# Mutating a nanobody against an archaeal exosome protein

Our target is an exosome protein from Archaea, or possibly one domain of it: MVQVVSARISAIVHATENPEKVIYAMRQACPQELFQSKPERRGLRGHYGNEISTVTLSLRGRPAGLFFSHLARILPSGDRETLLNDLDTRLDEEGRLHLRLGKEQCFRGALRLKDQDPIKILVSFRKSSDPGLRLAEDIRQFLDIPLDHNGSPSDAKVR

Our starting binder is a nanobody, numbered sequentially like the target: ELQLVESGGGLVQAGGSLTVSCAASGRTFDITRMAWSRQAPGKERELVAGITRKGRIYYADTVKGRFTISRDNAKNTLYLQMNSLKPEDTAMYYCAASLEEGGLHLGPGWYWGQGTQVTVSG

Here is the predicted structure of the unmutated complex.
């Protein structure tokens, strides 16, 4: 039911960090199909003259859907339950979902919800055929569906 | 520089009412969301209620129907009216505000006050 329109993945590169390691961490959150996607890096000057930059990967359409489905599959069950419980607080007024993954954990190949020094994820959805507040319910159903061994959703909600 | 100062806490008997306030100063025009959070001794801080710039309101299930969040934009003040207070509501109450777009998931990017203590005696 829920349809992903776009996803934006971003992270701060601190002055002491290697940008390639930050990009590597971001790619650990992505499925293999998105390996050819190229994040955009933009330089910023910090308050103390330190060089700070952002790295952003912007996905639209099918790539965005692949990313979100992959995230739902790989996120540990405890973190997925946290997301389901907190979902109403993670949606903004525009119906976009805001997630934060630990940058350090992603670098080590582990996806964890973490607020400190995050890889930020912003997911936008097309509203369902029924207007109103059904978006959160649709996202909850999508996230609550157990995945088969190939990472595809299954219909466990029948139970 | 956004600053938040809570006031109005105190001791109240179970079943009673109390209103806490949060005065905002500084970059108040940039505020996108405000919230009340609370922390009881030995427990994690929890979101109690929140309000967005466009007026979307959230309440935790534990306070729904008893607490009312409101904002006075002219005074840059956030309120939490607490009715039918229970000993379980005893906590330090913190005001929080964000300058970034997002939901009401609290985190390190939010500005916080120093808190005001609410104690409910049985």
């Amino acid at each position: 039911m829920v349809q992903v329109v776009s996803a934006r993945i971003s992270a701060i590169v601190h002055a002491t960090e290697n940008p390639e390691k930050v990009i590597y961490a971001m790619r650990q959150a992505c499925p293999q199909e998105l390996f050819q996607s190229k994040p955009e890096r933009r330089g910023l000057r910090g308050h103390y003259g330190n060089e700070i930059s952002t790295v952003t990967l912007s996905l639209r359409g099918r790539p965005a859907g692949l990313f979100f489905s992959h995230l739902a599959r790989i996120l540990p069950s405890g973190d997925r339950e946290t997301l389901l419980n907190d979902l109403d607080t993670r949606l903004d007024e525009e119906g976009r979902l805001h997630l934060r993954l630990g940058k350090e954990q992603c670098f080590r190949g582990a996806l964890r919800l973490k607020d400190q020094d995050p890889i930020k994820i912003l997911v936008s959805f097309r509203k369902s055929s029924d207007p109103g507040l059904r978006l959160a319910e649709d996202i909850r159903q999508f996230l609550d569906i157990p995945l088969d061994h190939n990472g595809s959703p299954s219909d466990a909600k029948v139970r | 520089e956004l600053q938040l100062v809570e006031s109005g806490g105190g001791l109240v008997q179970a079943g009673g009412s109390l209103t806490v306030s949060c005065a905002a100063s500084g970059r108040t025009f940039d505020i996108t969301r405000m919230a009340w959070s609370r922390q009881a001794p030995g427990k994690e801080r929890e979101l109690v209620a929140g309000i967005t710039r466009k007026g979307r309101i959230y309440y935790a299930d534990t306070v729904k129907g008893r607490f009312t969040i409101s904002r006075d934009n002219a005074k840059n003040t956030l309120y939490l009216q607490m009715n039918s207070l229970k000993p379980e509501d005893t906590a330090m109450y913190y005001c929080a505000a964000s300058l970034e777009e997002g939901g009401l998931h609290l985190g390190p990017g939010w500005y916080w006050g120093q808190g005001t203590q609410v104690t409910v005696s049985g």

Every structure and outcome we discuss is a computer prediction based on how a model rates the interface, and none has been measured.

## Trial 1: Gly103 to Asn and His105 to Asp

We begin in the binder's CDR3 loop with Gly103 to Asn and His105 to Asp. Predicted affinity falls sharply. In the starting design, Gly103 grazes the target around Leu91 and Asp92, while His105 rests against target Thr89 and Arg90 and hydrogen bonds to Asp115.

The mutant cannot be placed reliably, so we have no new contacts to read. An aspartate might be repelled by target Asp115, or the asparagine might fit poorly. The starting sequence remains our working design.

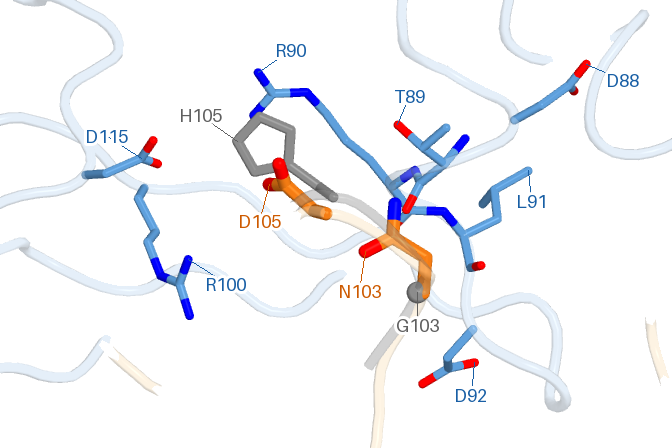
Gly103 to Asn and His105 to Asp are overlaid on the earlier pose, with old side chains gray, new ones orange, and target residues including Thr89, Arg90 and Asp115 blue. Throughout, dashed lines are the polar contacts of just the one model drawn; only those that persist from model to model count as bonds in the text.

## Trial 2: Arg56 to Leu and Gly103 to Pro

Now take Arg56 to Leu in CDR2, together with Gly103 to Pro. This pair is predicted to improve binding. The arginine's hydrogen bonds to the target backbone at Asp88 and Leu91 give way to a leucine lying against target Glu93. Where glycine only skims the surface, proline settles against target Arg90, Leu91, Asp92 and His98.

Filling that space and stiffening the loop may outweigh the losses, which include the binder's His105 bond to target Asp115 and its Pro108 contact with target Gln116. We cannot divide the credit, and both mutations enter the working design.

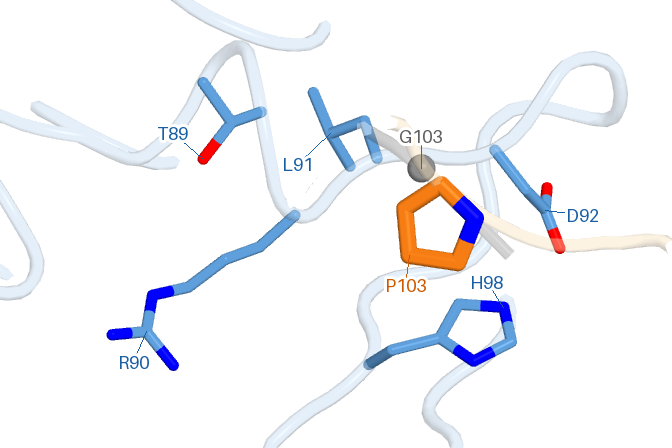
Gly103 to Pro is shown beside target Thr89, Arg90, Leu91, Asp92 and His98.

## Trial 3: Tyr58 to Asn, Gly107 to Glu and Pro108 to Thr

Here we combine Tyr58 to Asn, Gly107 to Glu and Pro108 to Thr, and the variant scores far below the working design. Some new contacts look attractive: Glu107 forms a salt bridge with target Arg100, and the backbone of Thr108 hydrogen bonds to target Asp115.

But the proline ring no longer rests on that aspartate, and the smaller Asn58 keeps target Thr89 while losing Asp88. Giving up two rings plausibly costs more than the polar contacts return. We keep none of these changes.

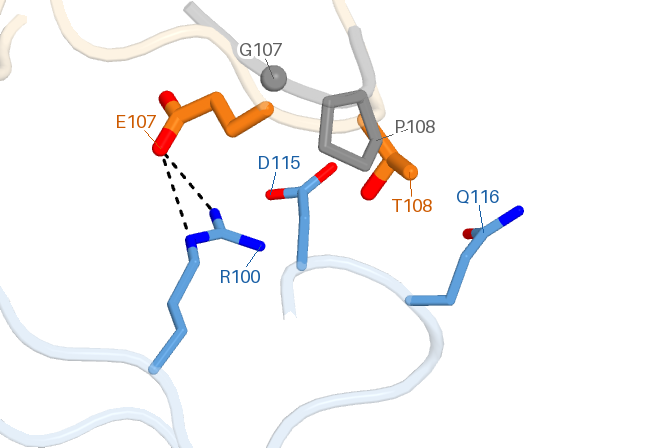
Pro108 to Thr and Gly107 to Glu appear with target Arg100, Asp115 and Gln116.

## Trial 4: Thr52 to Val and Leu106 to Tyr

Thr52 to Val with Leu106 to Tyr is expected to reduce affinity. Valine has roughly threonine's shape but no hydroxyl, so it still touches target Glu93 and loses the hydrogen bond. At binder position 106, either side chain makes only glancing contact with target Arg100 and Asp115. The missing hydroxyl is the likelier cause, though it is not tested alone, and we set the pair aside.

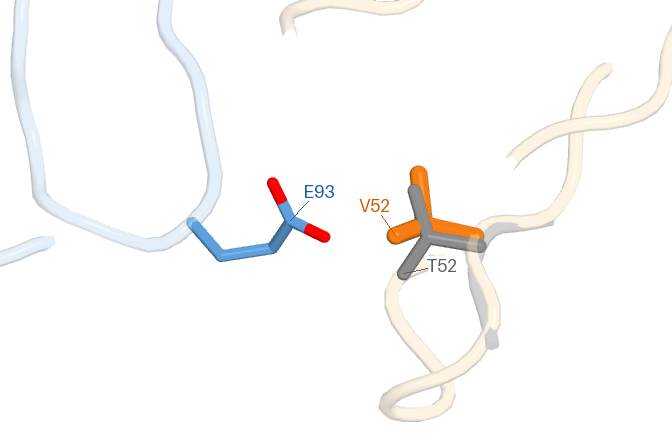
Thr52 to Val is drawn next to target Glu93.

## Trial 5: Gly55 to Pro

With the single mutation Gly55 to Pro in CDR2, predicted affinity rises. The glycine hardly reaches target Glu93, and the proline has no lasting target contact at all. Look next door, though: the backbone of binder Lys54 gains a hydrogen bond to that glutamate. Proline restricts the backbone, so it may hold the loop in a shape that suits this bond. Pro55 joins the working design.

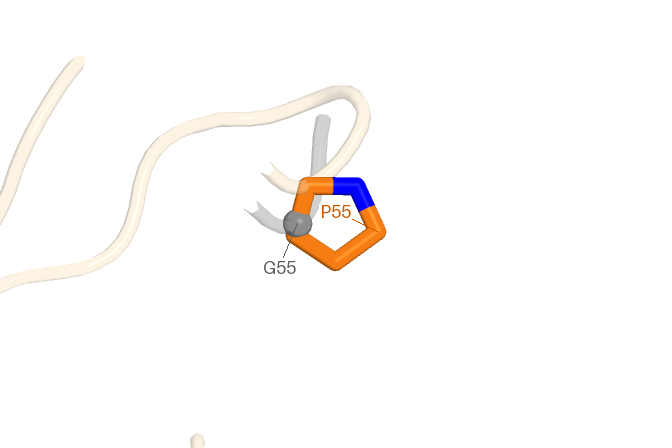
Gly55 to Pro is shown with no target residue near enough to draw.

## Trial 6: Tyr58 to Phe

Tyr58 to Phe leaves predicted affinity essentially unchanged. Both rings lie against target Asp88 and Thr89, in a helical stretch. That suggests the ring supplies the useful contact and the hydroxyl adds little. The working design retains tyrosine.

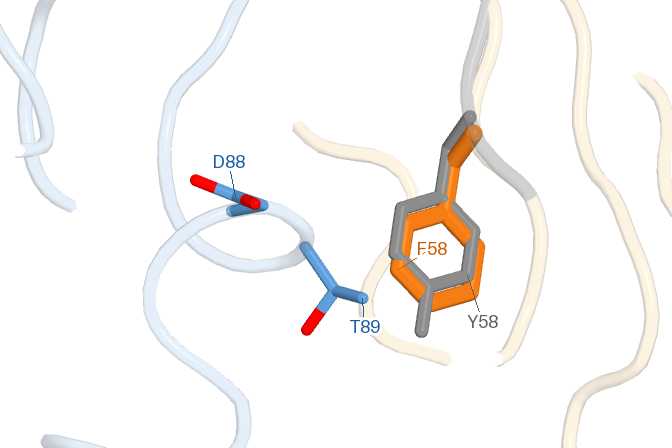
Tyr58 to Phe appears beside target Asp88 and Thr89.

## Trial 7: Pro103 to Gly and His105 to Gly

Next come Pro103 to Gly and His105 to Gly, which together are predicted to impair binding. Proline's close fit against target Arg90, Asp92 and His98 becomes a light touch. Gly105 keeps the main-chain hydrogen bond with target Thr89, but histidine's other contacts with Thr89 and Arg90 disappear.

Binder Arg53 gains a backbone bond to target Glu93, apparently too little to compensate. Side-chain bulk seems to matter in this part of CDR3, and the working design stands.

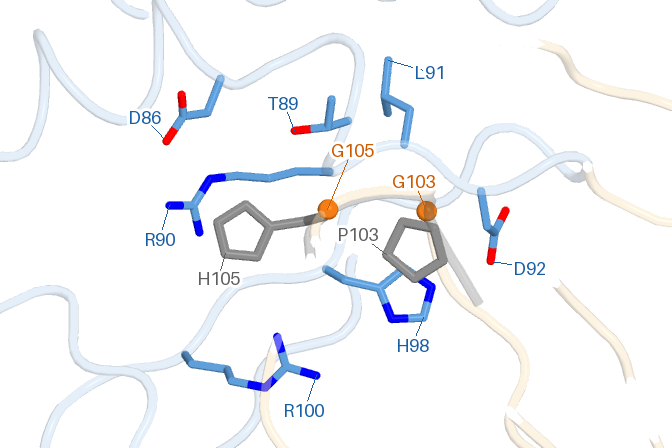
Pro103 to Gly and His105 to Gly are shown among target residues including Thr89, Arg90, Asp92 and His98.

## Trial 8: Lys54 to Val and Pro103 to His

When we pair Lys54 to Val with Pro103 to His, predicted affinity drops steeply. In the working design, Lys54 lies along target Glu93 and forms a salt bridge with Glu94, while Pro103 nestles against target Arg90, Asp92 and His98.

There is no trustworthy bound arrangement for the variant, so we can only reason from chemistry. Valine cannot make the salt bridge, and histidine may be too large for proline's place. Neither is kept.

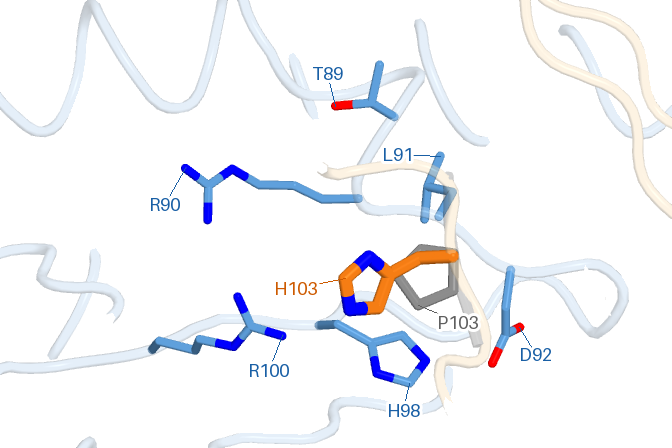
Pro103 to His is drawn with target residues including Arg90, Asp92 and His98.

## Trial 9: Phe29 to Ser, Tyr58 to Phe and Gly107 to Glu

Phe29 to Ser, Tyr58 to Phe and Gly107 to Glu arrive together, and they are expected to enhance affinity. Binder position 29, in CDR1, has no persistent target contact before or after. Phe58 preserves the ring's contacts with target Asp88 and Thr89. Glu107 now leans on target Arg100, which glycine scarcely reaches, and binder His105 gains close contact and a hydrogen bond with target Asp115.

An acid beside an arginine is an appealing explanation, but no salt bridge appears here, and we cannot exclude an indirect effect of the serine. All three mutations pass into the working design.

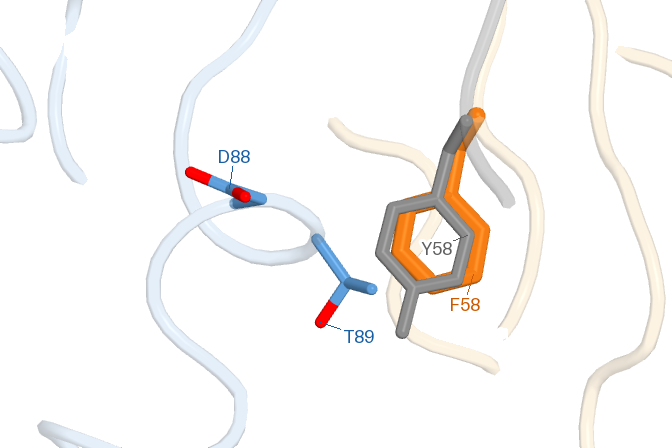
Tyr58 to Phe is shown against target Asp88 and Thr89.

## Trial 10: Arg53 to His and Pro108 to Gly

A variant carrying Arg53 to His and Pro108 to Gly scores far below the working design. His53 loses the backbone hydrogen bond to target Glu93, and Gly108 only brushes target Asp115, where proline sits closely.

The changes spread: binder Lys54 also loses its backbone bond to target Glu93, and binder Phe58 parts from target Asp88. Both loops may be shifting, although we cannot say which mutation is responsible. We discard both.

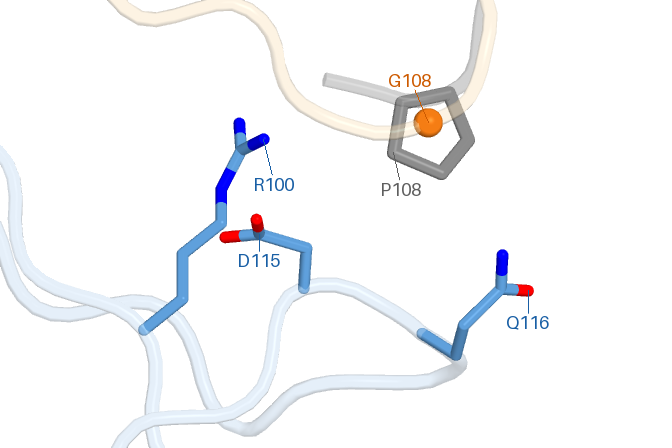
Pro108 to Gly appears with target Arg100, Asp115 and Gln116.

## Trial 11: Pro55 to Gly, Leu56 to Arg and Pro103 to Gly

Pro55 to Gly, Leu56 to Arg and Pro103 to Gly restore three starting residues, and predicted affinity falls. Arg56 recovers its hydrogen bonds to the target backbone at Asp88 and Leu91. In exchange, we lose leucine's fit against target Asp92 and Glu93, and Pro103's against target Arg90, Asp92 and His98. Binder framework residue Leu47 also leaves target Thr89.

As in trials 2 and 5, snug, stiffer loops seem worth more than those hydrogen bonds. We stay with the working design.

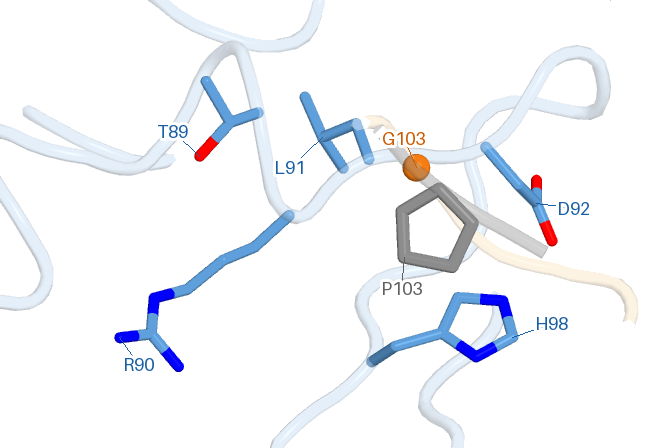
Pro103 to Gly is drawn beside target Thr89, Arg90, Leu91, Asp92 and His98.

## Trial 12: Phe58 to Tyr

Phe58 to Tyr scores about level with the working design. Again, either ring covers target Asp88 and Thr89. The swap is now neutral in both directions, so the gain in trial 9 probably comes from one or both of its other mutations. Phenylalanine stays.

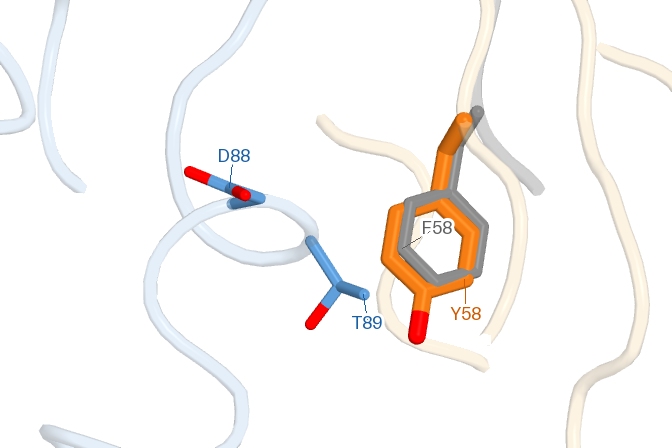
Phe58 to Tyr is shown with target Asp88 and Thr89.

## Trial 13: Leu56 to Phe, Pro103 to Gly and Glu107 to Gly

The combination of Leu56 to Phe, Pro103 to Gly and Glu107 to Gly is predicted to impair binding severely. Although larger than leucine, Phe56 loses target Asp92 and only skims Glu93. Gly103 makes faint contact where proline fits closely, and Gly107 lets go of target Arg100. Binder His105 also stops resting on target Asp115.

Several patches loosen at once, which may explain the size of the drop. Nothing is carried forward.

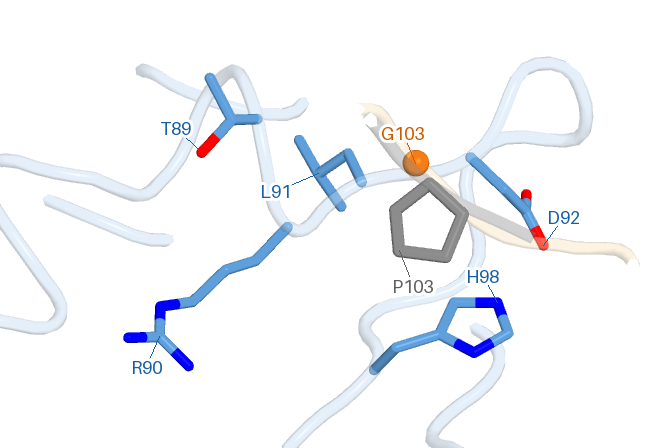
Pro103 to Gly appears near target residues including Arg90, Asp92 and His98.

## Trial 14: Lys54 to Arg, His105 to Tyr and Glu107 to Asp

With Lys54 to Arg, His105 to Tyr and Glu107 to Asp, predicted affinity holds roughly steady. Arg54 trades the salt bridge with target Glu94 for a hydrogen bond to the backbone of target Glu93. Tyr105 reproduces histidine's contacts with target Thr89, Arg90 and Asp115, and Asp107 still meets target Arg100.

Each replacement preserves a chemical character: positive, polar aromatic or acidic. That probably explains the tolerance, though small effects could be cancelling. The working design is unchanged.

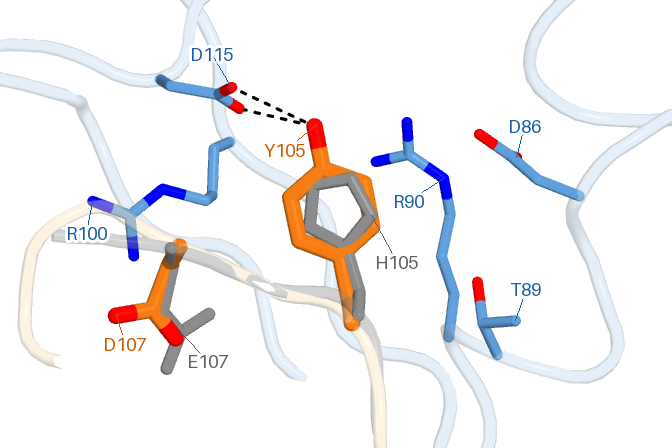
His105 to Tyr and Glu107 to Asp are drawn with target residues including Thr89, Arg90, Arg100 and Asp115.

## Trial 15: Thr52 to His, Phe58 to Lys and Glu107 to Gln

Now consider Thr52 to His, Phe58 to Lys and Glu107 to Gln. Together they are expected to reduce affinity greatly. The original residues provide a hydrogen bond to target Glu93, a ring against target Asp88 and Thr89, and an acid beside target Arg100.

The variant's position on the target is too uncertain to show what replaces these. Crowding by histidine, loss of the ring and loss of the negative charge are all possible causes. We leave all three mutations behind.

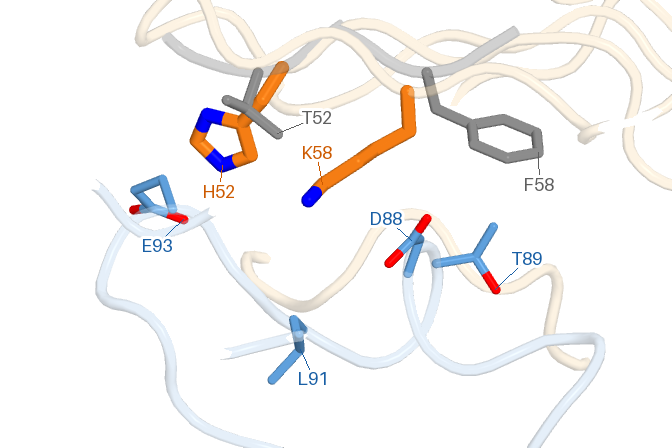
Phe58 to Lys and Thr52 to His appear with target Asp88, Thr89, Leu91 and Glu93.

## Trial 16: Lys54 to His and Leu56 to Asn

After Lys54 to His and Leu56 to Asn, predicted affinity falls a long way. His54 still touches and hydrogen bonds to target Glu93, but lysine's backbone bond to it and the salt bridge with target Glu94 are gone. Asn56 keeps target Glu93 and loses Asp92, while binder His105 eases away from target Asp115.

Remember that trial 14 loses the same salt bridge with no net penalty. The likelier problem is losing the positive charge itself, leucine's nonpolar surface, or both. We adopt neither mutation.

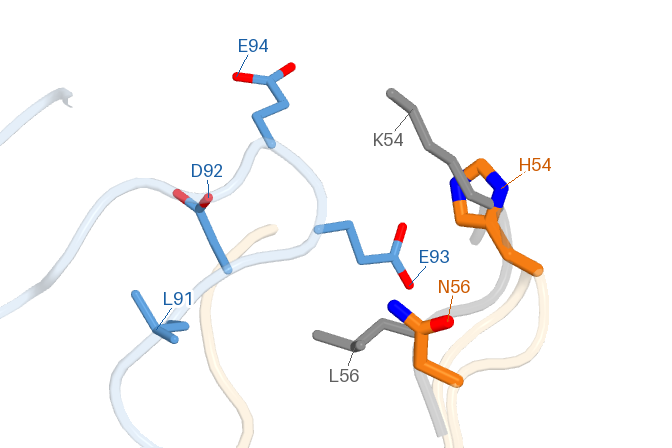
Leu56 to Asn and Lys54 to His are shown along target Leu91, Asp92, Glu93 and Glu94.

## Trial 17: Arg53 to Lys and Pro108 to Ile

Arg53 to Lys with Pro108 to Ile scores below the working design. Lys53 keeps the backbone bond to target Glu93, whereas Ile108 sits against target Gln116 instead of Asp115. Nearby, binder His105 and Glu107 lose their close fit with target Asp115 and Arg100, respectively. This points to proline helping to position CDR3, although the lysine could contribute. The pair is dropped.

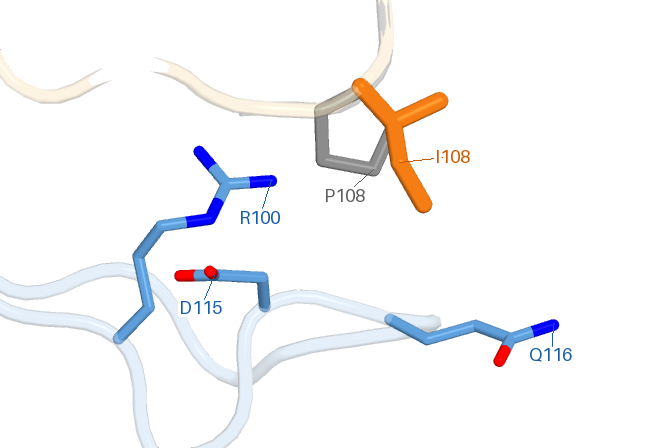
Pro108 to Ile is drawn beside target Arg100, Asp115 and Gln116.

## Trial 18: His105 to Arg and Glu107 to Gly

His105 to Arg and Glu107 to Gly are together predicted to impair binding. Arg105 forms salt bridges with target Asp86 and Asp115, but it also brings its positive charge close to target Arg90. Although it still hydrogen bonds to target Thr89, the backbone-to-backbone bonds from binder positions 104 and 105 are lost.

Gly107 gives up target Arg100, and binder Leu47 and Pro108 lose their contacts too. The new salt bridges apparently cannot repay all this, so we keep the working design.

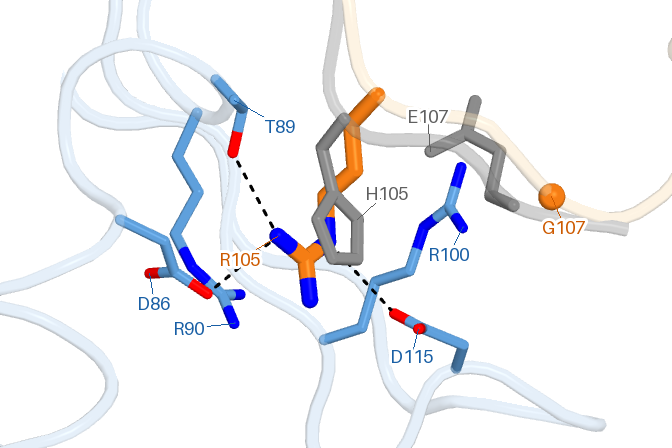
His105 to Arg and Glu107 to Gly appear with target Asp86, Thr89, Arg90, Arg100 and Asp115.

## The resulting design and what this target wants

The best design overall is the one from trial 9, with predicted binding far better than at the start. It carries Phe29 to Ser, Gly55 to Pro, Arg56 to Leu, Tyr58 to Phe, Gly103 to Pro and Gly107 to Glu, and its interface is modelled with confidence.

Here is its sequence: ELQLVESGGGLVQAGGSLTVSCAASGRTSDITRMAWSRQAPGKERELVAGITRKPLIFYADTVKGRFTISRDNAKNTLYLQMNSLKPEDTAMYYCAASLEEGPLHLEPGWYWGQGTQVTVSG

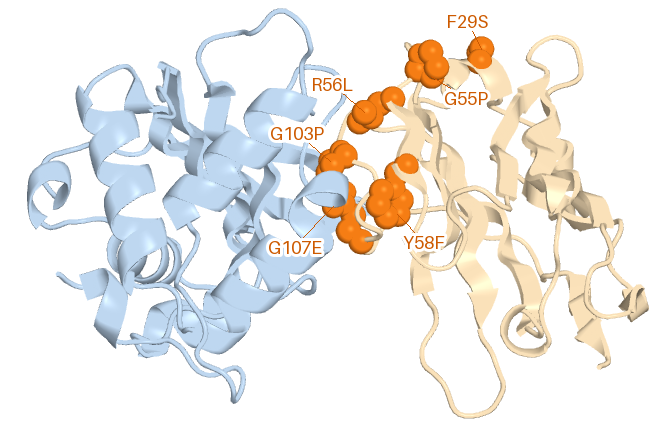
The whole complex is shown with the target pale blue, the binder pale orange, and side chains that differ from the start as orange spheres.

So what do the predictions favor? In CDR2, they favor a loop shaped around target Glu93, with hydrogen bonds from a small hydroxyl side chain at binder position 52 and from the backbone at 53 and 54. They prefer a positive residue at 54 near target Glu94, proline at 55, and leucine at 56 against target Asp92 and Glu93. At binder position 58, either Phe or Tyr covers target Asp88 and Thr89, with framework Leu47 alongside.

In CDR3, they favor proline at 103 against target Arg90, Asp92 and His98, and backbone pairing of binder positions 104 and 105 with target Thr89. They also favor a polar aromatic ring, His or Tyr, at binder position 105, an acid at 107 beside target Arg100, and proline at 108 against target Asp115.

Most of these preferences are inferred from grouped mutations, and only Pro55 shows a predicted gain on its own. With that caution, the predictions argue against replacing the loop prolines, removing the rings at binder positions 58 and 105 or the charge at 54, and adding salt bridges at the expense of close fit and backbone hydrogen bonds.